Mutating a nanobody against a STAS domain-containing protein

The target is a STAS domain-containing protein from Actinomycetota.

Target sequence: MSLRVSTQEIGRHLVLAFDGALDLSSLPRFSDALTKHLRPSMSAVLDLDGITVLDDAAVGILLGVAARRRDAGDPLAVVCTNPDIIDRLRRMGVGAGVPIVSSVLDIASP

Starting nanobody: DVQLQASGGGSVQAGGSLRLSCVASQNIYGANSMGWYRQVPGSQRERVALIADDTPNYAGSVEGRFTISRDNAKNSIYLQMNNLKPEDSAVYYCRARWELPYWGQGTQVTVSS

The predicted pose of the binder on its target:
């Protein structure tokens, strides 16, 4: 399974979109994309709506990034509309302080 | 530029079936992911089914009842919906993402008890 990463600027937001599986084999790619693209003093959106698998380790990485950005005062949001994934993210603590929204398109007019 | 046209909605009784179609204006072979979403007025959009890298994923509420598929020759993706329930009533949207996501217009599905 491969993980595809794409980036886009929509208004004042950097959007990092992920498609495919977030599992043990793709963790380095996930972590590398976050490290390479997330900048201080910039609003960021992680679009997880294209993922088919989400390992607990990937959520752990996300939690670490969220905590660092919270401490720095840099806004971070997650896009996801899969109810099962949303539930798991919230149970693991992502939804606290990191909004989970339904679409990146709600930010940028079509 | 890219356009997606969703169709196939309608009214059915509980337990019935419908097949939704979504035709793209460009080759879907290279899309990173393709999926079906639904929305009830006043609620957030919910992902129902997704294909990425030929692997499907379904919301738990529809697993075993819905099947996503694609036909690259027709630039189309489909959602076969079986054993429909009143809670499946919604406007259904298709989406495909290459680098950017593109959305189809909605098609209404209404399931009466």
């Amino acid at each position: 399974m491969s993980l595809r990463v794409s980036t886009q600027e929509i208004g004042r937001h950097l959007v990092l979109a992920f498609d495919g599986a977030l599992d043990l084999s793709s963790l380095p790619r996930f972590s590398d994309a976050l490290t390479k693209h997330l900048r201080p003093s910039m609003s960021a959106v992680l679009d997880l709506d294209g993922i088919t698998v989400l390992d607990d380790a990937a959520v752990g990485i996300l939690l670490g990034v969220a905590a660092r950005r919270r401490d720095a005062g840099d806004p971070l949001a997650v896009v996801c509309t899969n109810p099962d994934i949303i539930d798991r993210l919230r149970r693991m603590g992502v939804g606290a302080g990191v909004p989970i929204v339904s679409s990146v398109l709600d930010i940028a007019s079509p | 530029d890219v356009q997606l046209q969703a169709s196939g909605g309608g009214s059915v009784q509980a337990g019935g079936s419908l097949r939704l179609s979504c035709v793209a204006s460009q080759n879907i072979y290279g899309a990173n992911s393709m999926g079906w979403y639904r929305q009830v007025p006043g609620s957030q959009r919910e992902r129902v089914a997704l294909i990425a890298d030929d692997t499907p994923n379904y919301a738990g509420s529809v697993e075993g009842r819905f099947t996503i598929s694609r036909d690259n020759a027709k630039n189309s993706i489909y959602l076969q919906m079986n054993n429909l329930k009143p809670e499946d009533s919604a406007v259904y949207y298709c989406r495909a993402r290459w680098e950017l996501p593109y959305w189809g217009q909605g098609t209404q599905v209404t399931v009466s008890s």

All structures and binding outcomes described here are computed predictions, and none has been measured in an experiment.

1. The nanobody mutation R95N reduces predicted binding. In the starting design, R95 of CDR3 only grazes target D49 and G50, and with asparagine the complex cannot be modelled confidently. A long, positive side chain near an acidic patch may contribute more than its sparse contacts suggest. The starting design remains the current lead.

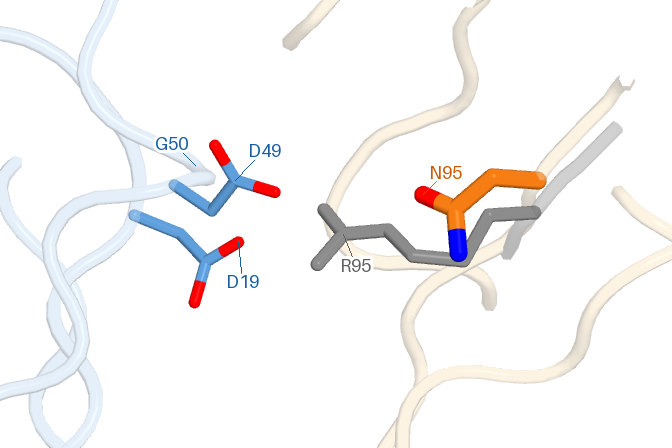
R95N is shown near target D19, D49 and G50, with the old side chain gray, the new one orange and target residues blue. Throughout, dashed lines are the polar contacts of just the one model drawn; a bond that most other predictions lack is treated as absent in the text.

2. With E99H, predicted binding is essentially unchanged. Glutamate and histidine both just brush target S6, so this CDR3 position appears peripheral. Elsewhere, binder L50 gains packing against target I51, while binder T55 loses its contact with target M1. The mutation is not kept.

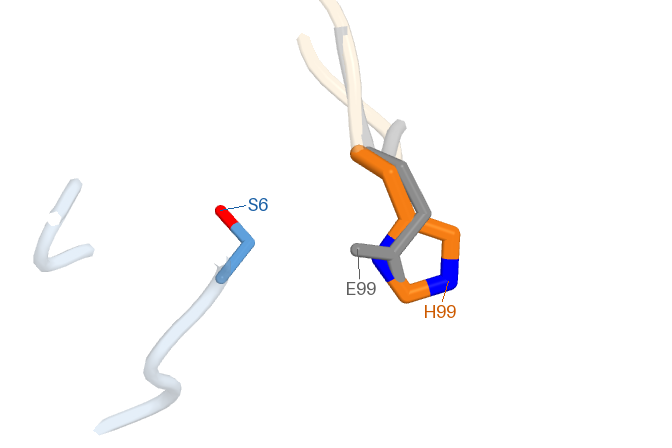
E99H is shown beside target S6.

3. The variant L50I/N57Q/R97Q/L100G is disfavored by the calculation. In the current lead's CDR2, L50 rests on target G50 and T52, and N57 hydrogen-bonds to target N82 and the T52 backbone. In CDR3, R97 forms salt bridges with target D19 and D47, and L100 lies against target Q8. The variant has no reliable pose. Losing the R97 charge is a plausible cause, but the mutations cannot be judged separately.

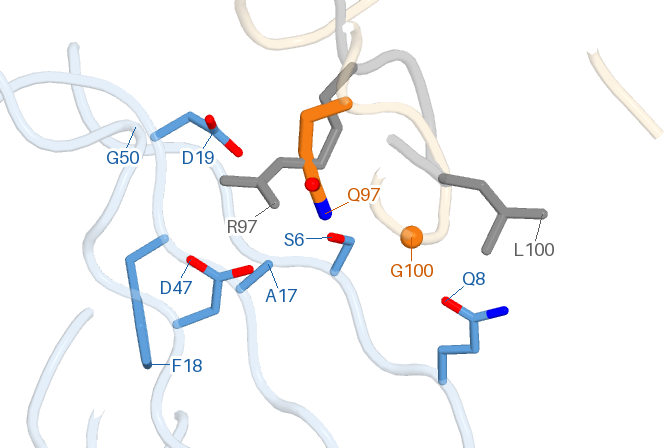
R97Q and L100G appear with target Q8, A17, D19 and D47.

4. S33Q sharply decreases predicted affinity. The small CDR1 serine sits against target D19 and hydrogen-bonds to it, whereas the glutamine variant finds no convincing placement. Glutamine can also donate hydrogen bonds, so the likely difficulty is fitting a longer side chain into this space.

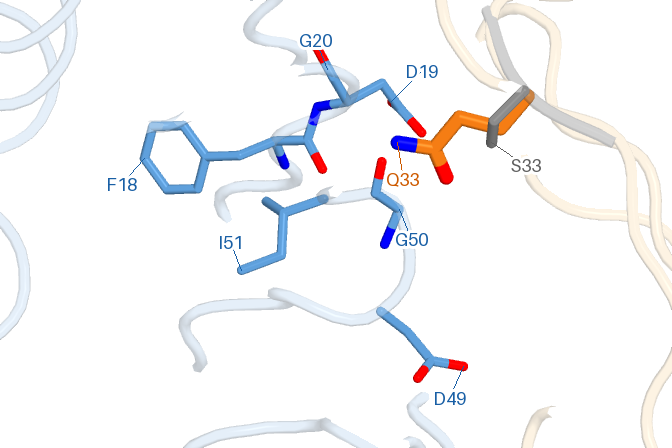
S33Q is laid onto the current lead's pose, near target D19, G20, D49 and G50.

5. S33R/D53M/Y58F/R95Q is predicted to bind more weakly. It replaces the side chains behind the hydrogen bonds from binder S33 to target D19 and from binder D53, in CDR2, to target S2. Binder Y58 and R95 make only glancing contacts, near target D84 and D49 respectively. No dependable complex emerges, and the cost of each mutation is unknown.

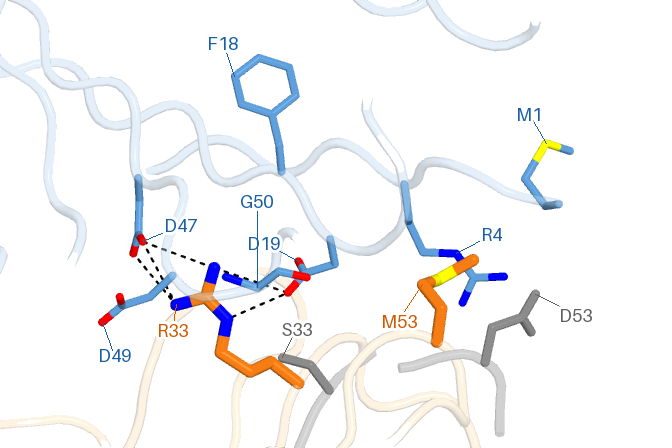
S33R and D53M are drawn with target M1, R4, D19 and D49.

6. For R95Y, predicted binding is greatly reduced. The binder's arginine lightly touches target D49 and G50, and the tyrosine variant cannot be positioned with confidence. Both a small neutral residue and a large one have now fared worse here, which suggests that the positive charge matters.

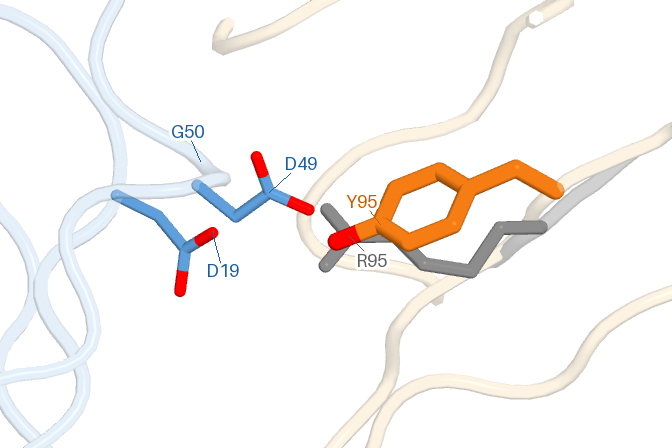
R95Y is shown with target D19, D49 and G50.

7. Predicted affinity decreases with N32F. The CDR1 asparagine lies against target R4 and D19, and phenylalanine replaces its polar amide with a nonpolar ring. The variant's pose is too uncertain to show what the ring does, so the contacts leave this result unexplained.

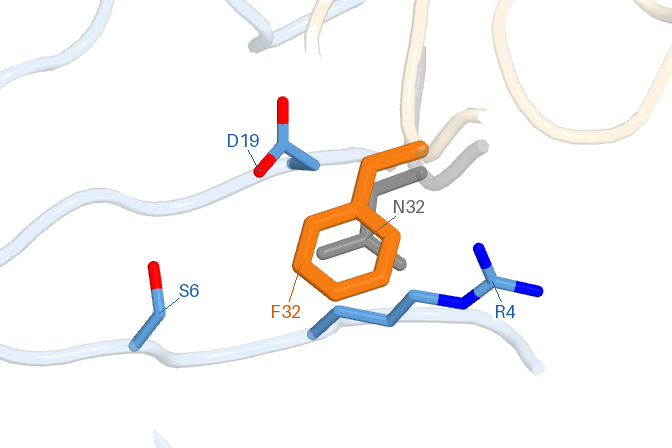
N32F appears beside target R4, S6 and D19.

8. T55I improves predicted binding. This CDR2 position contacts target M1 before and after the mutation, and binder L50 gains packing against target I51. Isoleucine keeps threonine's branched shape without the hydroxyl, which probably suits the hydrophobic methionine. The L50 contact also appears with E99H, to no net benefit, so it is unlikely to be the whole explanation. The T55I variant becomes the current lead.

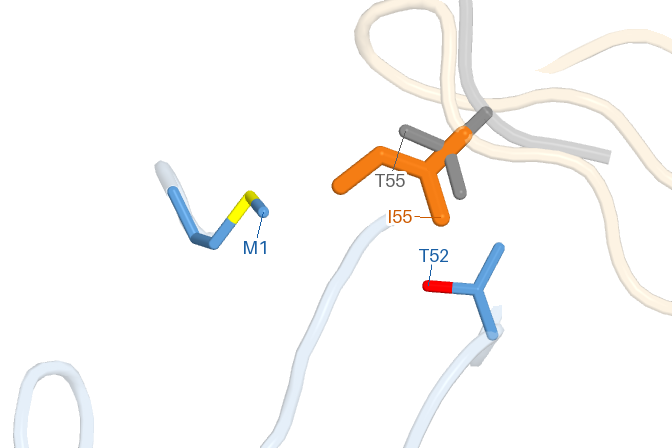
T55I is drawn with target M1 and T52.

9. N32F, now made alongside the retained I55, is strongly disfavored by the calculation. Binder N32 still leans on target R4 and D19 in the current lead, and the variant again lacks a trustworthy pose. As a single mutation it is unfavorable in both backgrounds, for reasons the contacts do not reveal.

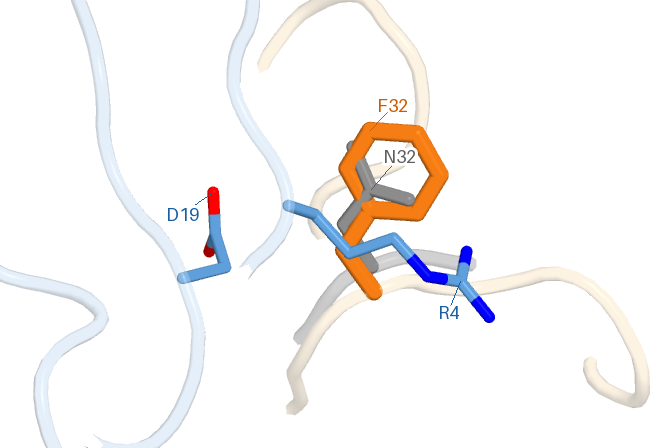
N32F is shown next to target R4 and D19.

10. The S33R variant is predicted to bind much more weakly. It gives up the serine that hydrogen-bonds to target D19, and no clear binding mode takes shape. Arginine might seem a natural partner for aspartate, but this result and S33Q together suggest that a long side chain does not fit, whatever its charge.

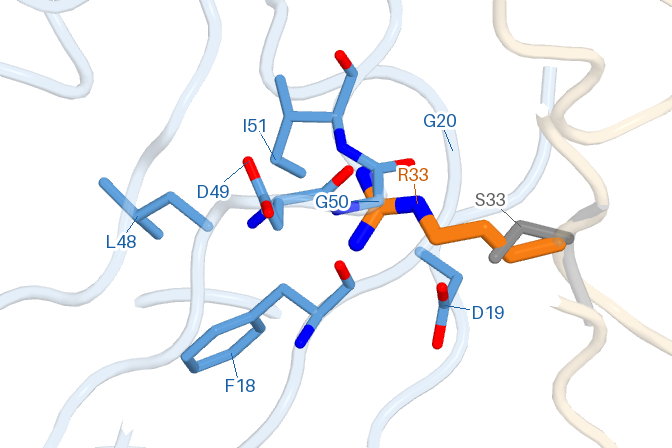
S33R is overlaid on the current lead's pose, among target F18, D19, D49 and G50.

11. N32Y/D53E/E99H/L100Q brings a large decrease in predicted affinity. In the current lead, binder D53 hydrogen-bonds to both the side chain and backbone of target S2, a geometry that the longer glutamate could upset. The binder residues meeting target R4 and D19 (N32) and target Q8 (L100) also change, and the resulting pose is uncertain. E99H alone is neutral in the starting design, so suspicion falls mainly on the other mutations.

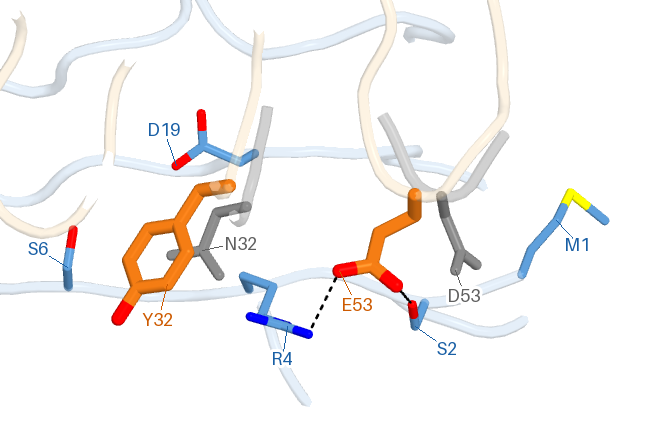
N32Y and D53E appear with target S2, R4, S6 and D19.

12. The calculation heavily disfavors N32D/L50P/N57Q/L100H. The current lead uses L50 and N57 to hold the target's G50 to T52 loop, while the variant has no well-defined placement. Proline could distort the binder's backbone, and an aspartate at binder position 32 could repel target D19. Neither idea is tested in isolation.

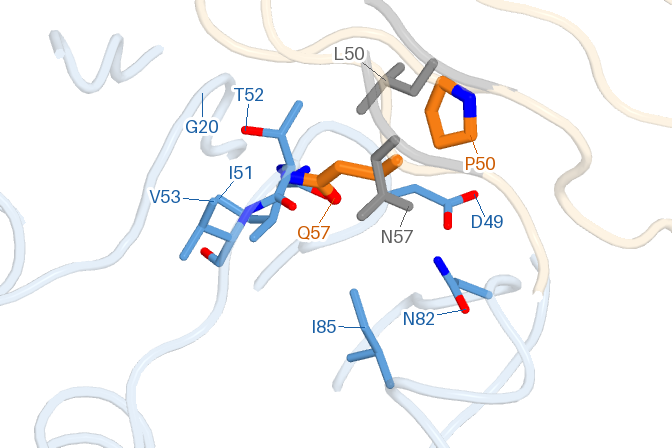
N57Q and L50P are laid onto the current lead's pose, near target I51, T52 and N82.

13. With L50E, predicted binding is markedly reduced. The binder's leucine covers target G50, I51 and T52, and the glutamate variant yields no credible complex. Burying a carboxylate where a hydrophobic side chain fits is generally costly, and nearby target D49 may add repulsion.

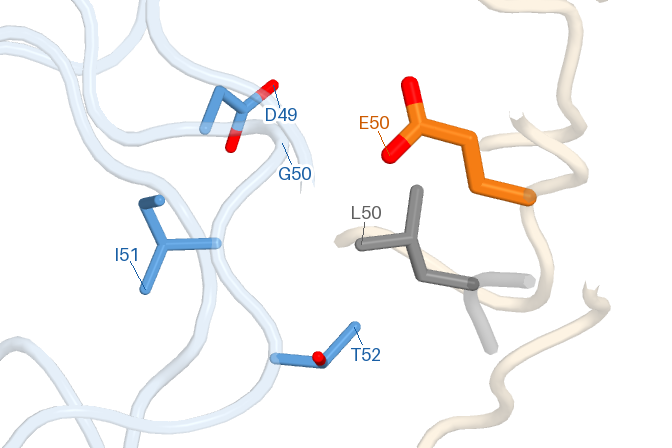
L50E is shown against target D49, G50, I51 and T52.

14. R95N, made this time in the T55I background, decreases predicted affinity steeply. In the current lead, binder R95 forms a salt bridge with target D47. Asparagine cannot supply that charge pairing, and the variant's position on the target is unresolved. The salt bridge may explain why the penalty is larger than in the first variant.

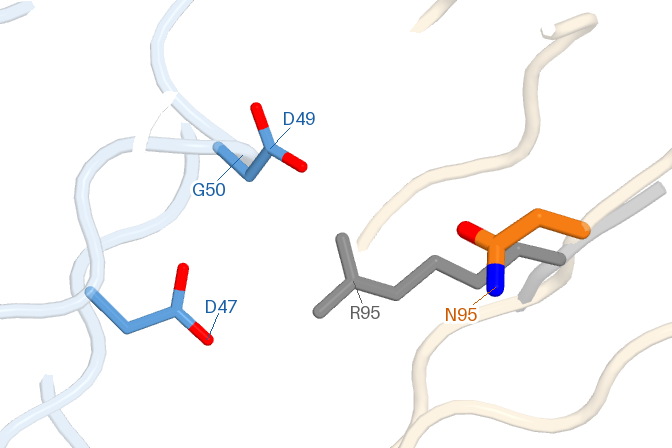
R95N is drawn with target D47, D49 and G50.

15. Y29E/N32F/P56I/P101L is predicted to bind much more tightly. Binder F32 lies against target R4 and D19, as the asparagine does. Binder positions 29 (CDR1) and 56 (CDR2) have no steady target contact before or after, and position 101 (CDR3) loses a faint touch on target Q8. New packing appears elsewhere, with binder I55 on target T52, binder R95 on target D49 and binder R97 on target D19. Since N32F alone is disfavored, its effect evidently depends on its companions. Replacing the prolines may let the loops settle differently, but no single mutation can be credited. This variant becomes the current lead, with all four mutations carried forward.

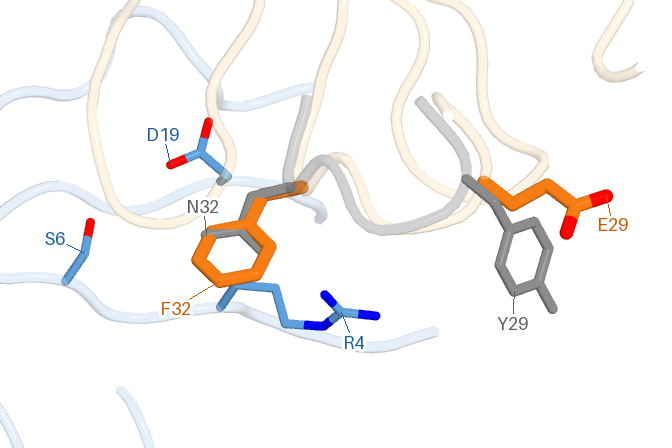
N32F and Y29E are shown with target R4, S6 and D19.

16. For F32T/A52V/D53Y/R95Q, predicted binding is severely reduced. In the current lead, binder D53 hydrogen-bonds to target S2 and forms a salt bridge with target R4, which tyrosine cannot reproduce. The variant also replaces binder F32, which rests on target R4 and D19, and binder R95, which rests on target D49. Binder A52, which skims target G20 and T52, becomes bulkier. With no reliable pose, the loss cannot be divided among these changes, and the current lead stands.

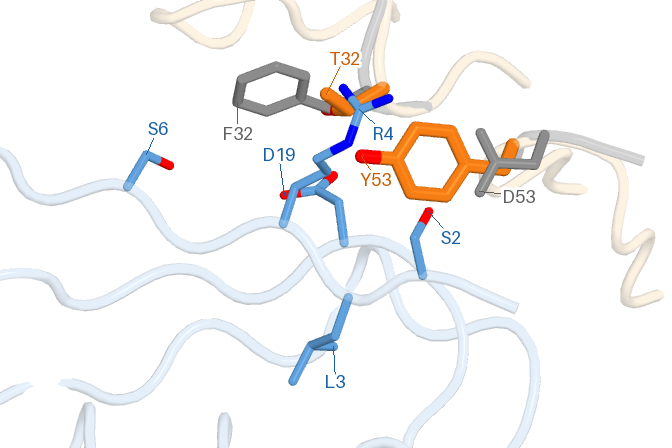
D53Y and F32T are overlaid on the current lead's pose, near target S2, R4 and D19.

The best design overall is variant 15, which carries Y29E/N32F/T55I/P56I/P101L relative to the start. Its interface is modelled with confidence, and its predicted binding is greatly improved over the starting nanobody.

Final nanobody: DVQLQASGGGSVQAGGSLRLSCVASQNIEGAFSMGWYRQVPGSQRERVALIADDIINYAGSVEGRFTISRDNAKNSIYLQMNNLKPEDSAVYYCRARWELLYWGQGTQVTVSS

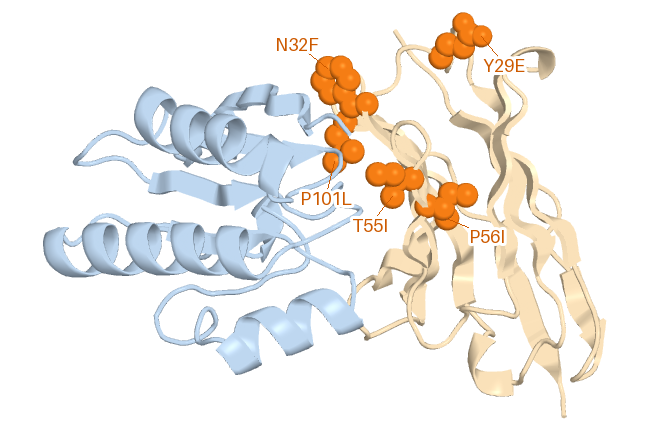
The whole final complex is shown with the target pale blue, the binder pale orange and the side chains that differ from the start as orange spheres.

Against this target, the predictions favor positive charge facing the acidic patch of D19, D47 and D49, supplied by binder R95 and R97. Beside target D19, they favor a small hydrogen-bonding residue at binder position 33. Hydrophobic side chains suit binder position 50, over the target's G50 to T52 loop, and position 55, against target M1 and T52. Single mutations support the preferences at positions 33, 50, 55 and 95, while the case for R97 rests on its contacts and one combined variant.

The modelled interface also uses binder D53 to pair with target S2 and R4, binder N57 to hydrogen-bond to target T52 and N82, and binder L100 to cover target Q8. The nanobody framework contributes too, although it is never mutated here: Y37 and R47 hydrogen-bond to the target's backbone, and Q44, E46 and G60 meet target S102, P83 and D84 respectively.

The predictions argue against long side chains at binder position 33, an acidic residue at 50 and loss of the arginine at 95. They favor phenylalanine at 32 only in the company of Y29E/P56I/P101L, so those mutations are best kept together.